The target was a glutaredoxin family protein from a Gammaproteobacteria bacterium, and the binder was an antibody Fv made of a heavy and a light variable domain.

Target sequence: MIEFKVYSRSGCHLCEDLLQQLYALQQTHDFSVTEVDVDLSPQLIRRYGSQVPVVTCGDEQICHYFLDQAAILNKLVV

Starting Fv: VH: QVQLVQSGAEVKKPGASVKVSCKAFGYTFTVGLIHWVRQAPGQGLEWVGWIDHDDGKTRYAQKFQGRVTMTRDTSISTAYMELSRLRSDDTAVYYCARMDDIDSMAFESWGQGTMVTVSS VL: DIQMTQSPSSVSASVGDRVTIACQASQYVSSSLNWYQQRPGKAPQLLIYKASNLQSGVPSRFSGSGSGTDFTLTINSLQPEDFATYYCQQIYTSVSTFGGGTKLEIK

Predicted structure:
């Protein structure tokens, strides 16, 4: 099962919108989502803090700010 | 406080291209998106697309796909919108606008607009 | 793309009147809906963000409401300076869209 990590923070409205859309997509596609709060780590704040929400698959950044549904679905094919 | 200053008015013939610049002044230029919005005379606002100033990724309205190119030069804090194969119905004021950080999600800063006139 | 339908396209009202402008999205947009005011010859200015939050410096006679697909901008005591065109905008997806606008004329 392919896993997407979503780097986010509390009070982030872009994060809420992206996650809502990603969880909606999960209802019709097989993948897992792990939410990572960037404020729990100085390293994560430095790397992602100004770019949240950030969606990754492994080491690859898939999208940020807005969900790229096509890019998500492309990871599920082949 | 972010200030966006755009290039001057352009007069073009059908089939030509135009490149409009938007220079940003402010504390947070290295984050967020620069959006482009146009308005034909007497008409409403029409979203053209955005560029992510940090990584250069873009998204365009379907209507402009294949004719618009957005770029940026981070060394001079400037975003560009180029529209090719111009037609008379591309005559409009073109605005750049900045999407603020994740808490506002809105265009708080707008450029002054650039009039592009396409006439034969 | 998510279509944004504004109504009415124009309205004529008197100083002191209450004016209501509607905006309907073709798909769910949560509360990711902004309102802008544009005076003739000027760039648009933000009034309301996230459906109901008043931008700093905007008079309290402006208010916004709604979520999902149906949104309303209300001006509760129309002033002469409110003569302008008003636009809604969804910013829920990576492709943003504006409503067609509502021109407010003051008698």
């Amino acid at each position: 099962m392919i896993e997407f990590k979503v780097y986010s923070r509390s009070g982030c409205h872009l994060c809420e919108d992206l996650l809502q859309q990603l969880y909606a997509l999960q209802q019709t596609h097989d993948f897992s989502v792990t939410e990572v709060d960037v404020d729990l780590s100085p390293q994560l704040i430095r790397r992602y803090g100004s770019q949240v929400p950030v969606v990754t698959c492994g080491d690859e950044q898939i999208c940020h700010y807005f969900l790229d549904q096509a890019a998500i679905l492309n990871k599920l094919v082949v | 406080q972010v200030q966006l200053v755009q290039s001057g008015a352009e007069v073009k013939k059908p089939g030509a291209s135009v490149k409009v610049s938007c220079k940003a002044f402010g504390y947070t230029f290295t984050v967020g998106l620069i959006h482009w919005v146009r308005q034909a005379p007497g008409q409403g606002l029409e979203w053209v697309g955005w560029i992510d100033h940090d990584d250069g990724k873009t998204r365009y309205a379907q209507k402009f796909q294949g004719r618009v190119t957005m770029t940026r030069d981070t060394s001079i804090s400037t975003a560009y919108m180029e529209l090719s194969r111009l037609r008379s119905d591309d005559t409009a004021v073109y605005y750049c606008a900045r999407m603020d950080d994740i808490d506002s999600m809105a265009f708080e800063s707008w450029g002054q607009g650039t009039m592009v006139t396409v006439s034969s | 793309d998510i279509q944004m339908t504004q109504s009415p396209s124009s309205v004529s009202a008197s100083v002191g009147d209450r004016v209501t402008i509607a905006c309907q999205a073709s798909q769910y947009v949560s509360s990711s809906l902004n309102w802008y005011q544009q005076r003739p010859g000027k760039a648009p200015q933000l009034l309301i963000y996230k459906a109901s939050n008043l931008q700093s410096g905007v008079p309290s006679r402006f208010s916004g409401s709604g979520s999902g697909t149906d949104f309303t901008l209300t001006i509760n005591s129309l002033q002469p300076e409110d003569f302008a065109t008003y636009y809604c905008q969804q910013i829920y997806t990576s492709v943003s869209t504006f409503g067609g606008g509502t021109k407010l004329e003051i008698k």

The site included a helix bearing His13, Leu14, Glu16, Asp17, Gln20 and Gln21, a strand and loop bearing His64, Tyr65, Phe66 and Asp68, and the helical pair Ser50 and Gln51. Antibody residues are labelled heavy or light throughout and numbered sequentially along each chain; unlabelled residues belong to the target.

All structures and effects on binding were computed, not measured. Each variant was built on the best design so far, called the template, and compared with it.

The first change, light Ser94Glu, replaced a CDR-L3 serine that lay against the target's Phe66. The result was a predicted gain, and the variant became the template. The glutamate kept the Phe66 contact but sat near the like charge of Asp68, while heavy Arg59 formed a salt bridge to that aspartate. The benefit may therefore have been indirect, with the new bridge outweighing the repulsion.

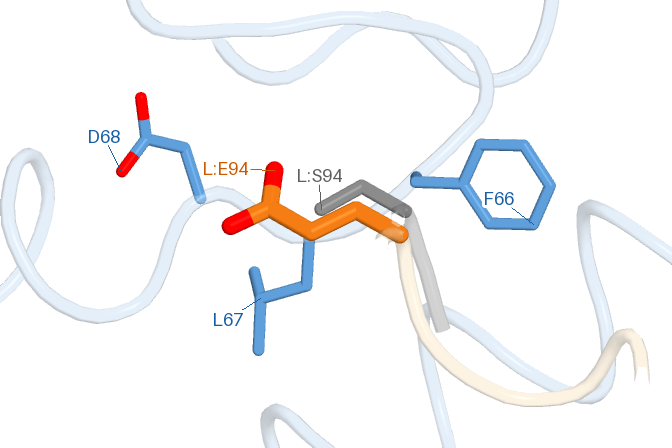
Light Ser94Glu is shown near Phe66, Leu67 and Asp68, with the old side chain gray, the new one orange and target residues blue. Each close-up shows one of several predicted models, with close polar atoms joined by dashes; the discussion ignores those that don't recur across predictions.

Heavy Val31Thr, heavy Asp100Glu and light Ile91Ala were tried together. The valine had rested on Ser50 and the isoleucine on Phe66, while the aspartate had no consistent partner. Predicted binding was essentially unchanged, and the template stayed. Heavy Thr31 and light Ala91 only grazed the target, and heavy Glu100 remained unengaged. In CDR-H3, heavy Asp103 gained contacts with Cys12, His13 and the Leu14 backbone, as heavy Ile102 left Leu14 and heavy Met105 left His13. These shifts may have cancelled out.

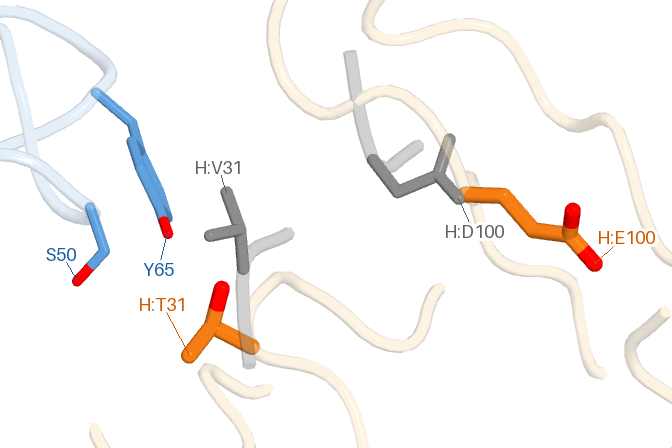
Heavy Val31Thr and heavy Asp100Glu are shown with target Ser50 and Tyr65.

Light Ser32Asn altered a CDR-L1 serine that hydrogen-bonded to His13 and Asp17. This variant was predicted to bind far more weakly and was dropped. It could not be placed reliably on the target, so its contacts were unknown. Asparagine also forms hydrogen bonds, but its longer amide may not have fitted where the hydroxyl did.

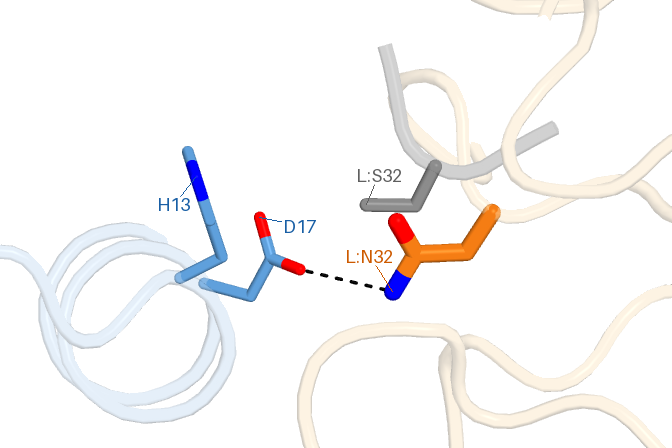
Light Ser32Asn appears beside target His13 and Asp17.

Light Ser32Tyr exchanged the same partner of His13 and Asp17 for an aromatic residue. A large predicted loss followed, and the serine stayed. Again no trustworthy binding geometry emerged. Tyrosine carries its hydroxyl much farther from the backbone, and the two results together suggested that this position had room only for a small side chain.

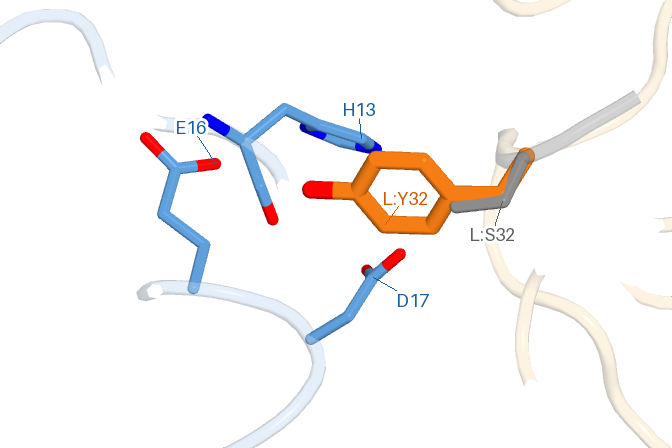
Light Ser32Tyr is overlaid on the template's pose, with target His13, Glu16 and Asp17.

In CDR-H3, heavy Ile102Leu changed a residue that contacted Arg9, Cys12 and Leu14 and made main-chain hydrogen bonds with His13 and Leu14. The prediction hardly moved, so the template was kept. The leucine lay against Leu14 and Tyr65, and light Tyr28 lost its hold on Gln20. An equally sized hydrophobic side chain apparently served about as well through different contacts.

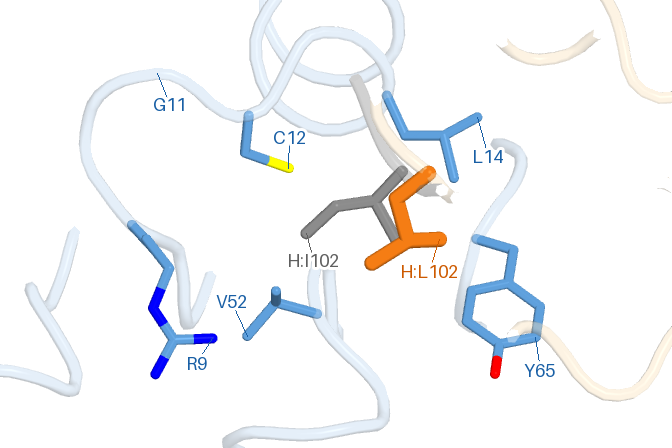
Heavy Ile102Leu is drawn among target residues including Arg9, Cys12, Leu14 and Tyr65.

Light Tyr92Arg replaced a CDR-L3 tyrosine that lay across Asp17 and Gln21, hydrogen-bonded to Gln20 and reached Gln21 through its backbone. The change was predicted to weaken binding greatly and was discarded. The modelled complex was too uncertain to interpret. Although arginine might seem a natural partner for Asp17, its charge probably could not replace the ring's fit against the helix.

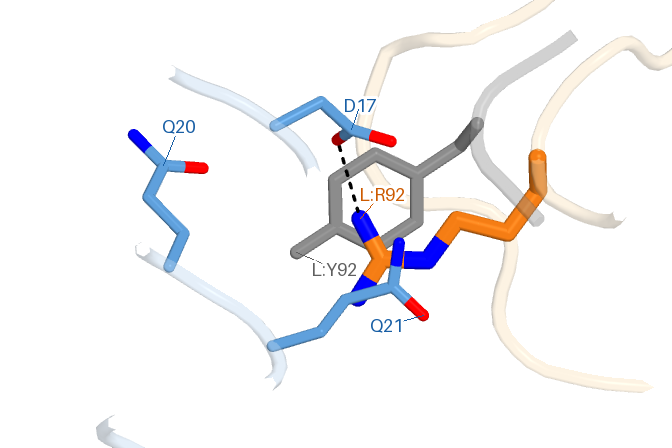
Light Tyr92Arg is shown with target Asp17, Gln20 and Gln21.

Next came light Lys50Leu, at a CDR-L2 position that leaned on His13. Its predicted effect was neutral, and the lysine was retained. Leucine met His13 as well, suggesting that the contact depended on the lysine's hydrocarbon stem more than on its charge.

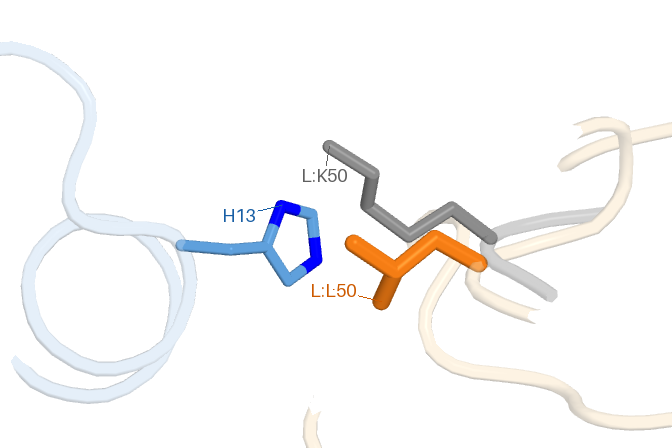
Light Lys50Leu appears next to target His13.

Another variant combined light Ser30Arg, light Ser31Lys and light Ile91Ala. Light Ser30 had only brushed His13, Asp17 and Gln20, light Ser31 had just reached His13, and the isoleucine had rested on Phe66. This variant was predicted to bind more tightly and became the template.

Light Arg30 formed salt bridges with Glu16 and Asp17 and hydrogen-bonded to the side chain and backbone of His13, whereas light Lys31 and light Ala91 made only marginal contact. Heavy Asp103 engaged His13 and the Leu14 backbone, and heavy Met105 traded His13 for Tyr65. Heavy Ile102 left Leu14, and light Tyr28 lost its hydrogen bond to Gln20. A long, positive side chain reaching the helix's acidic pair was the likeliest explanation, although no variant tested it alone.

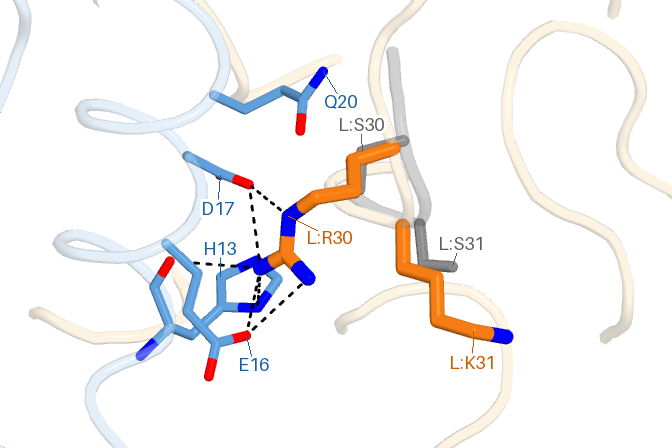
Light Ser30Arg and light Ser31Lys are shown with target His13, Glu16, Asp17 and Gln20.

Heavy Asp54Gly removed a CDR-H2 side chain that hydrogen-bonded to Gln51. There was no clear predicted gain or loss, and the template stood. Glycine made no lasting contact, so the bond was probably worth little, as is common for polar contacts that compete with water.

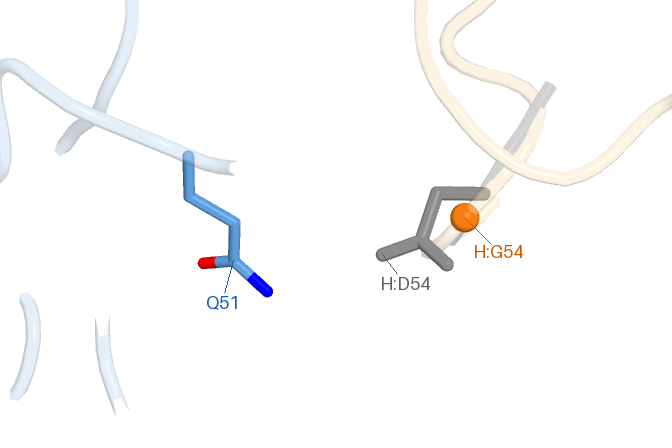
Heavy Asp54Gly is drawn with target Gln51.

In CDR-H1, heavy Gly32Trp replaced a glycine that only skimmed Tyr65. The predicted loss was large, and the change was rejected. Despite its size, the tryptophan found no stable partner on the target, while heavy Asp54 lost Gln51 and heavy Met105 lost Tyr65. Its bulk may have displaced the neighbouring loops.

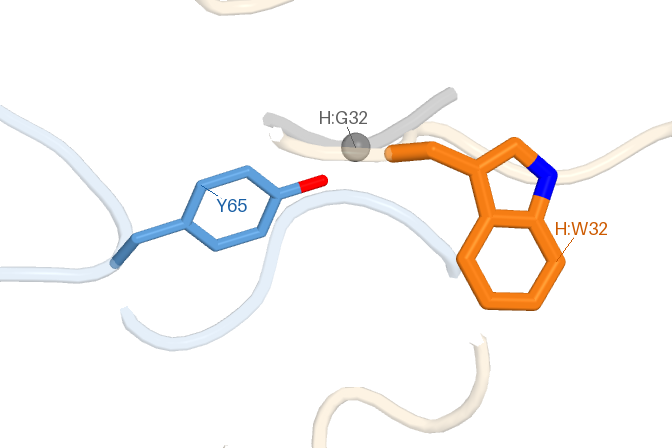
Heavy Gly32Trp is shown with target Tyr65.

Heavy Asp54Thr, heavy Asp55Thr and light Tyr28Val were then combined. The original residues had, respectively, hydrogen-bonded to Gln51, grazed His64 and rested on Gln20. Together the changes were predicted to weaken binding, and none was kept. Heavy Thr54 scarcely reached Gln51, and the other two new residues had no regular contact. Heavy Trp50 came off Phe66, and light Arg30 gained contact with Gln20 but lost its hydrogen bonds to His13. Since glycine had been tolerated at heavy position 54, losing the Gln51 bond seemed an insufficient explanation, but the cause was not isolated.

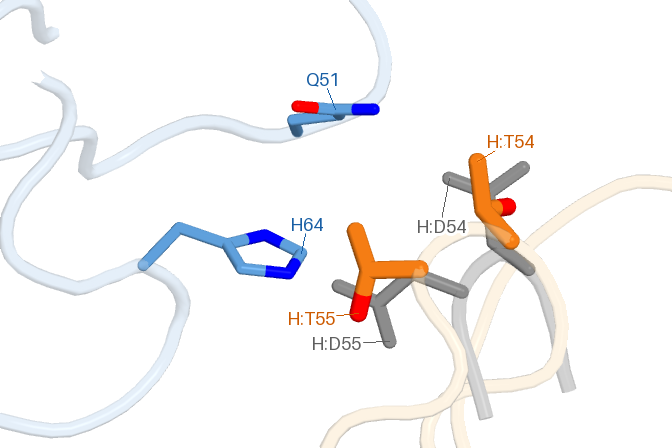
Heavy Asp54Thr and heavy Asp55Thr appear with target Gln51 and His64.

Heavy Asp52Tyr changed a CDR-H2 aspartate that hydrogen-bonded to His64. It was predicted to strengthen binding and was carried into the template. The tyrosine lay against His64 and Tyr65 and hydrogen-bonded to the backbone of His64 and Phe66. Heavy Asp54 picked up a bond to His64, although heavy Leu33 lost Tyr65. Tyrosine probably suited this aromatic stretch because it offered both a broad packing surface and a hydroxyl able to reach the main chain.

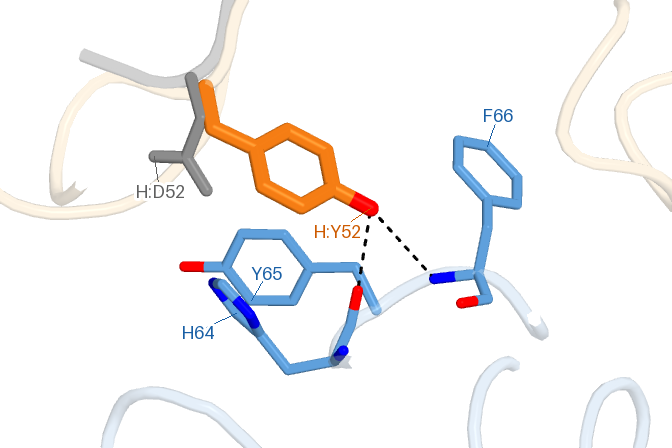
Heavy Asp52Tyr is shown with target His64, Tyr65 and Phe66.

Heavy Val31Thr was then tried alone, at a valine that now made only glancing contact with Ser50 and Tyr65. The variant was predicted to bind more weakly and was set aside. Threonine touched the same residues just as lightly, but heavy Tyr52 lost its bond to the Phe66 backbone. That could explain why the change had seemed harmless in the earlier combination, which had no such tyrosine to disturb.

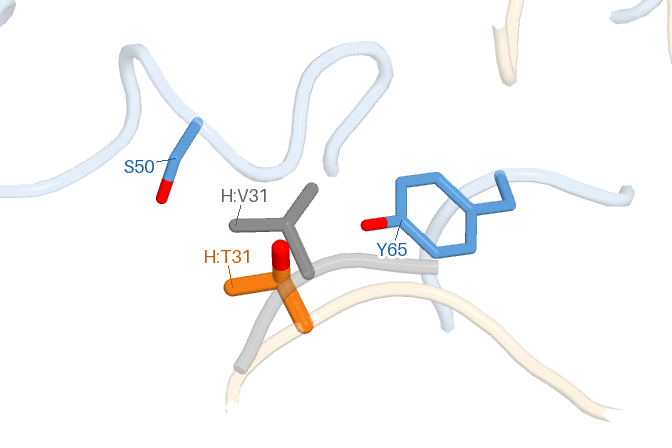
Heavy Val31Thr is drawn beside target Ser50 and Tyr65.

Heavy Tyr52Asn replaced the tyrosine that contacted His64, Tyr65 and the Phe66 backbone. It brought a large predicted loss, leaving the template as it was. Asparagine made only a hydrogen bond to His64, and heavy Asp54 lost its own bond to that residue, although heavy Leu33 regained Tyr65. Like the original aspartate, asparagine seemed too small to supply the ring's packing or reach the backbone.

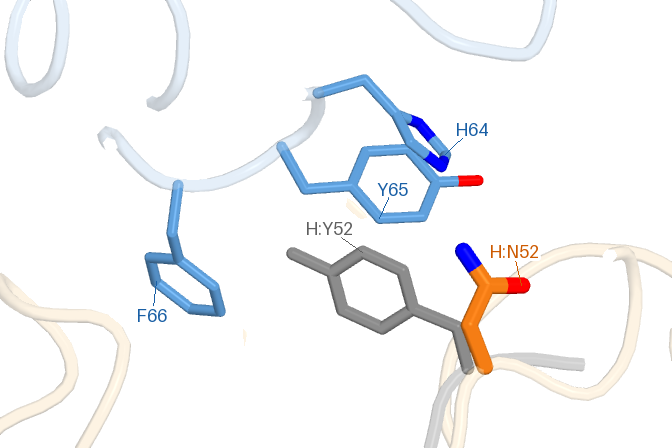
Heavy Tyr52Asn appears with target His64, Tyr65 and Phe66.

In CDR-L3, light Thr93Arg lengthened a residue that lightly touched Gln21 and Phe66. Binding was predicted to be much weaker, so the threonine stayed. With no dependable model of the complex, contacts could not explain the result. Arginine may have been too large for the space between the target's helix and loop.

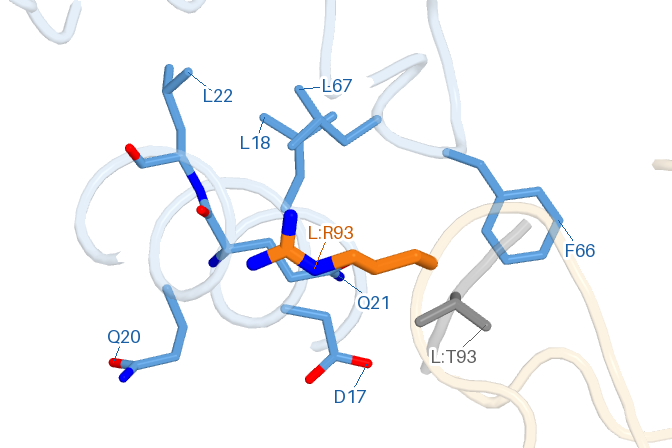
Light Thr93Arg is overlaid on the template's pose, near target residues including Asp17, Gln21 and Phe66.

Heavy Asp103Arg, light Tyr28Asp and light Ala91Pro were made in one variant. The aspartate had lain against His13 and hydrogen-bonded to the backbone of His13 and Leu14, the tyrosine had rested on Gln20, and the alanine had brushed Asp17 and Phe66. The combination was predicted to weaken binding sharply and was not adopted. Its position on the target was uncertain. A charge reversal at the start of the helix, a new negative charge near its acidic face or a proline distorting CDR-L3 could each have contributed.

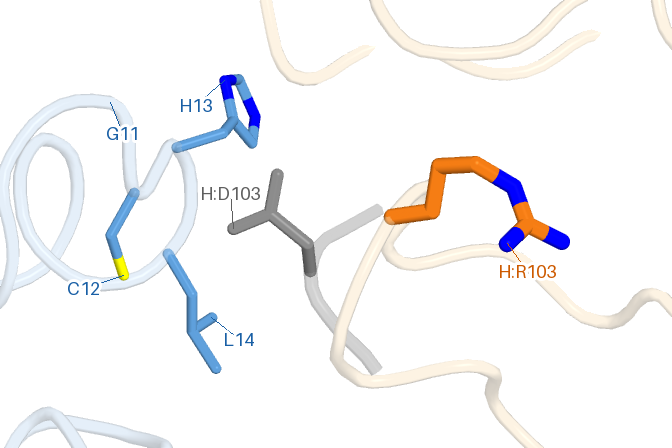
Heavy Asp103Arg is overlaid on the template's pose, with target Gly11, Cys12, His13 and Leu14.

The best design overall was the template carrying light Ser30Arg, light Ser31Lys, light Ile91Ala, light Ser94Glu and heavy Asp52Tyr. It was predicted to bind far more tightly than the starting Fv, with a confidently modelled interface.

Final Fv: VH: QVQLVQSGAEVKKPGASVKVSCKAFGYTFTVGLIHWVRQAPGQGLEWVGWIYHDDGKTRYAQKFQGRVTMTRDTSISTAYMELSRLRSDDTAVYYCARMDDIDSMAFESWGQGTMVTVSS VL: DIQMTQSPSSVSASVGDRVTIACQASQYVRKSLNWYQQRPGKAPQLLIYKASNLQSGVPSRFSGSGSGTDFTLTINSLQPEDFATYYCQQAYTEVSTFGGGTKLEIK

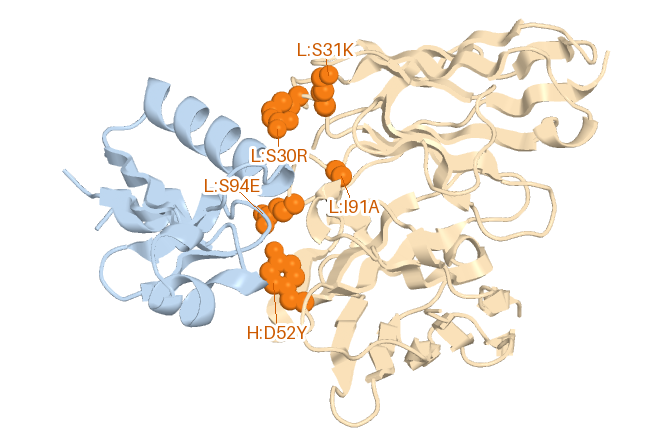
The whole final complex is shown with the target pale blue, the Fv pale orange and the side chains that differ from the start as orange spheres.

The predictions favored a binder that held both the helix and the aromatic stretch of this target. At the helix, that meant a small hydrogen-bonding serine at light 32 for His13 and Asp17, and a tyrosine at light 92 against Asp17 and Gln21. The favored design also placed an arginine at light 30 against Glu16 and Asp17, and an aspartate at heavy 103 against the His13 and Leu14 backbone, though neither was tested alone.

From His64 to Phe66, the clearest preference was for tyrosine over a short polar residue at heavy 52. Heavy Trp50 and heavy Met105 added hydrophobic packing, and heavy Lys57 and heavy Arg59 paired with Asp68. Glutamate was preferred to serine at light 94 and, with heavy Tyr52 present, valine to threonine at heavy 31. Leucine at heavy 102 or light 50 and glycine at heavy 54 made little difference when tried. The predictions argued most strongly against replacing the tyrosines at light 92 and heavy 52, and against adding bulk at light 32, light 93 or heavy 32.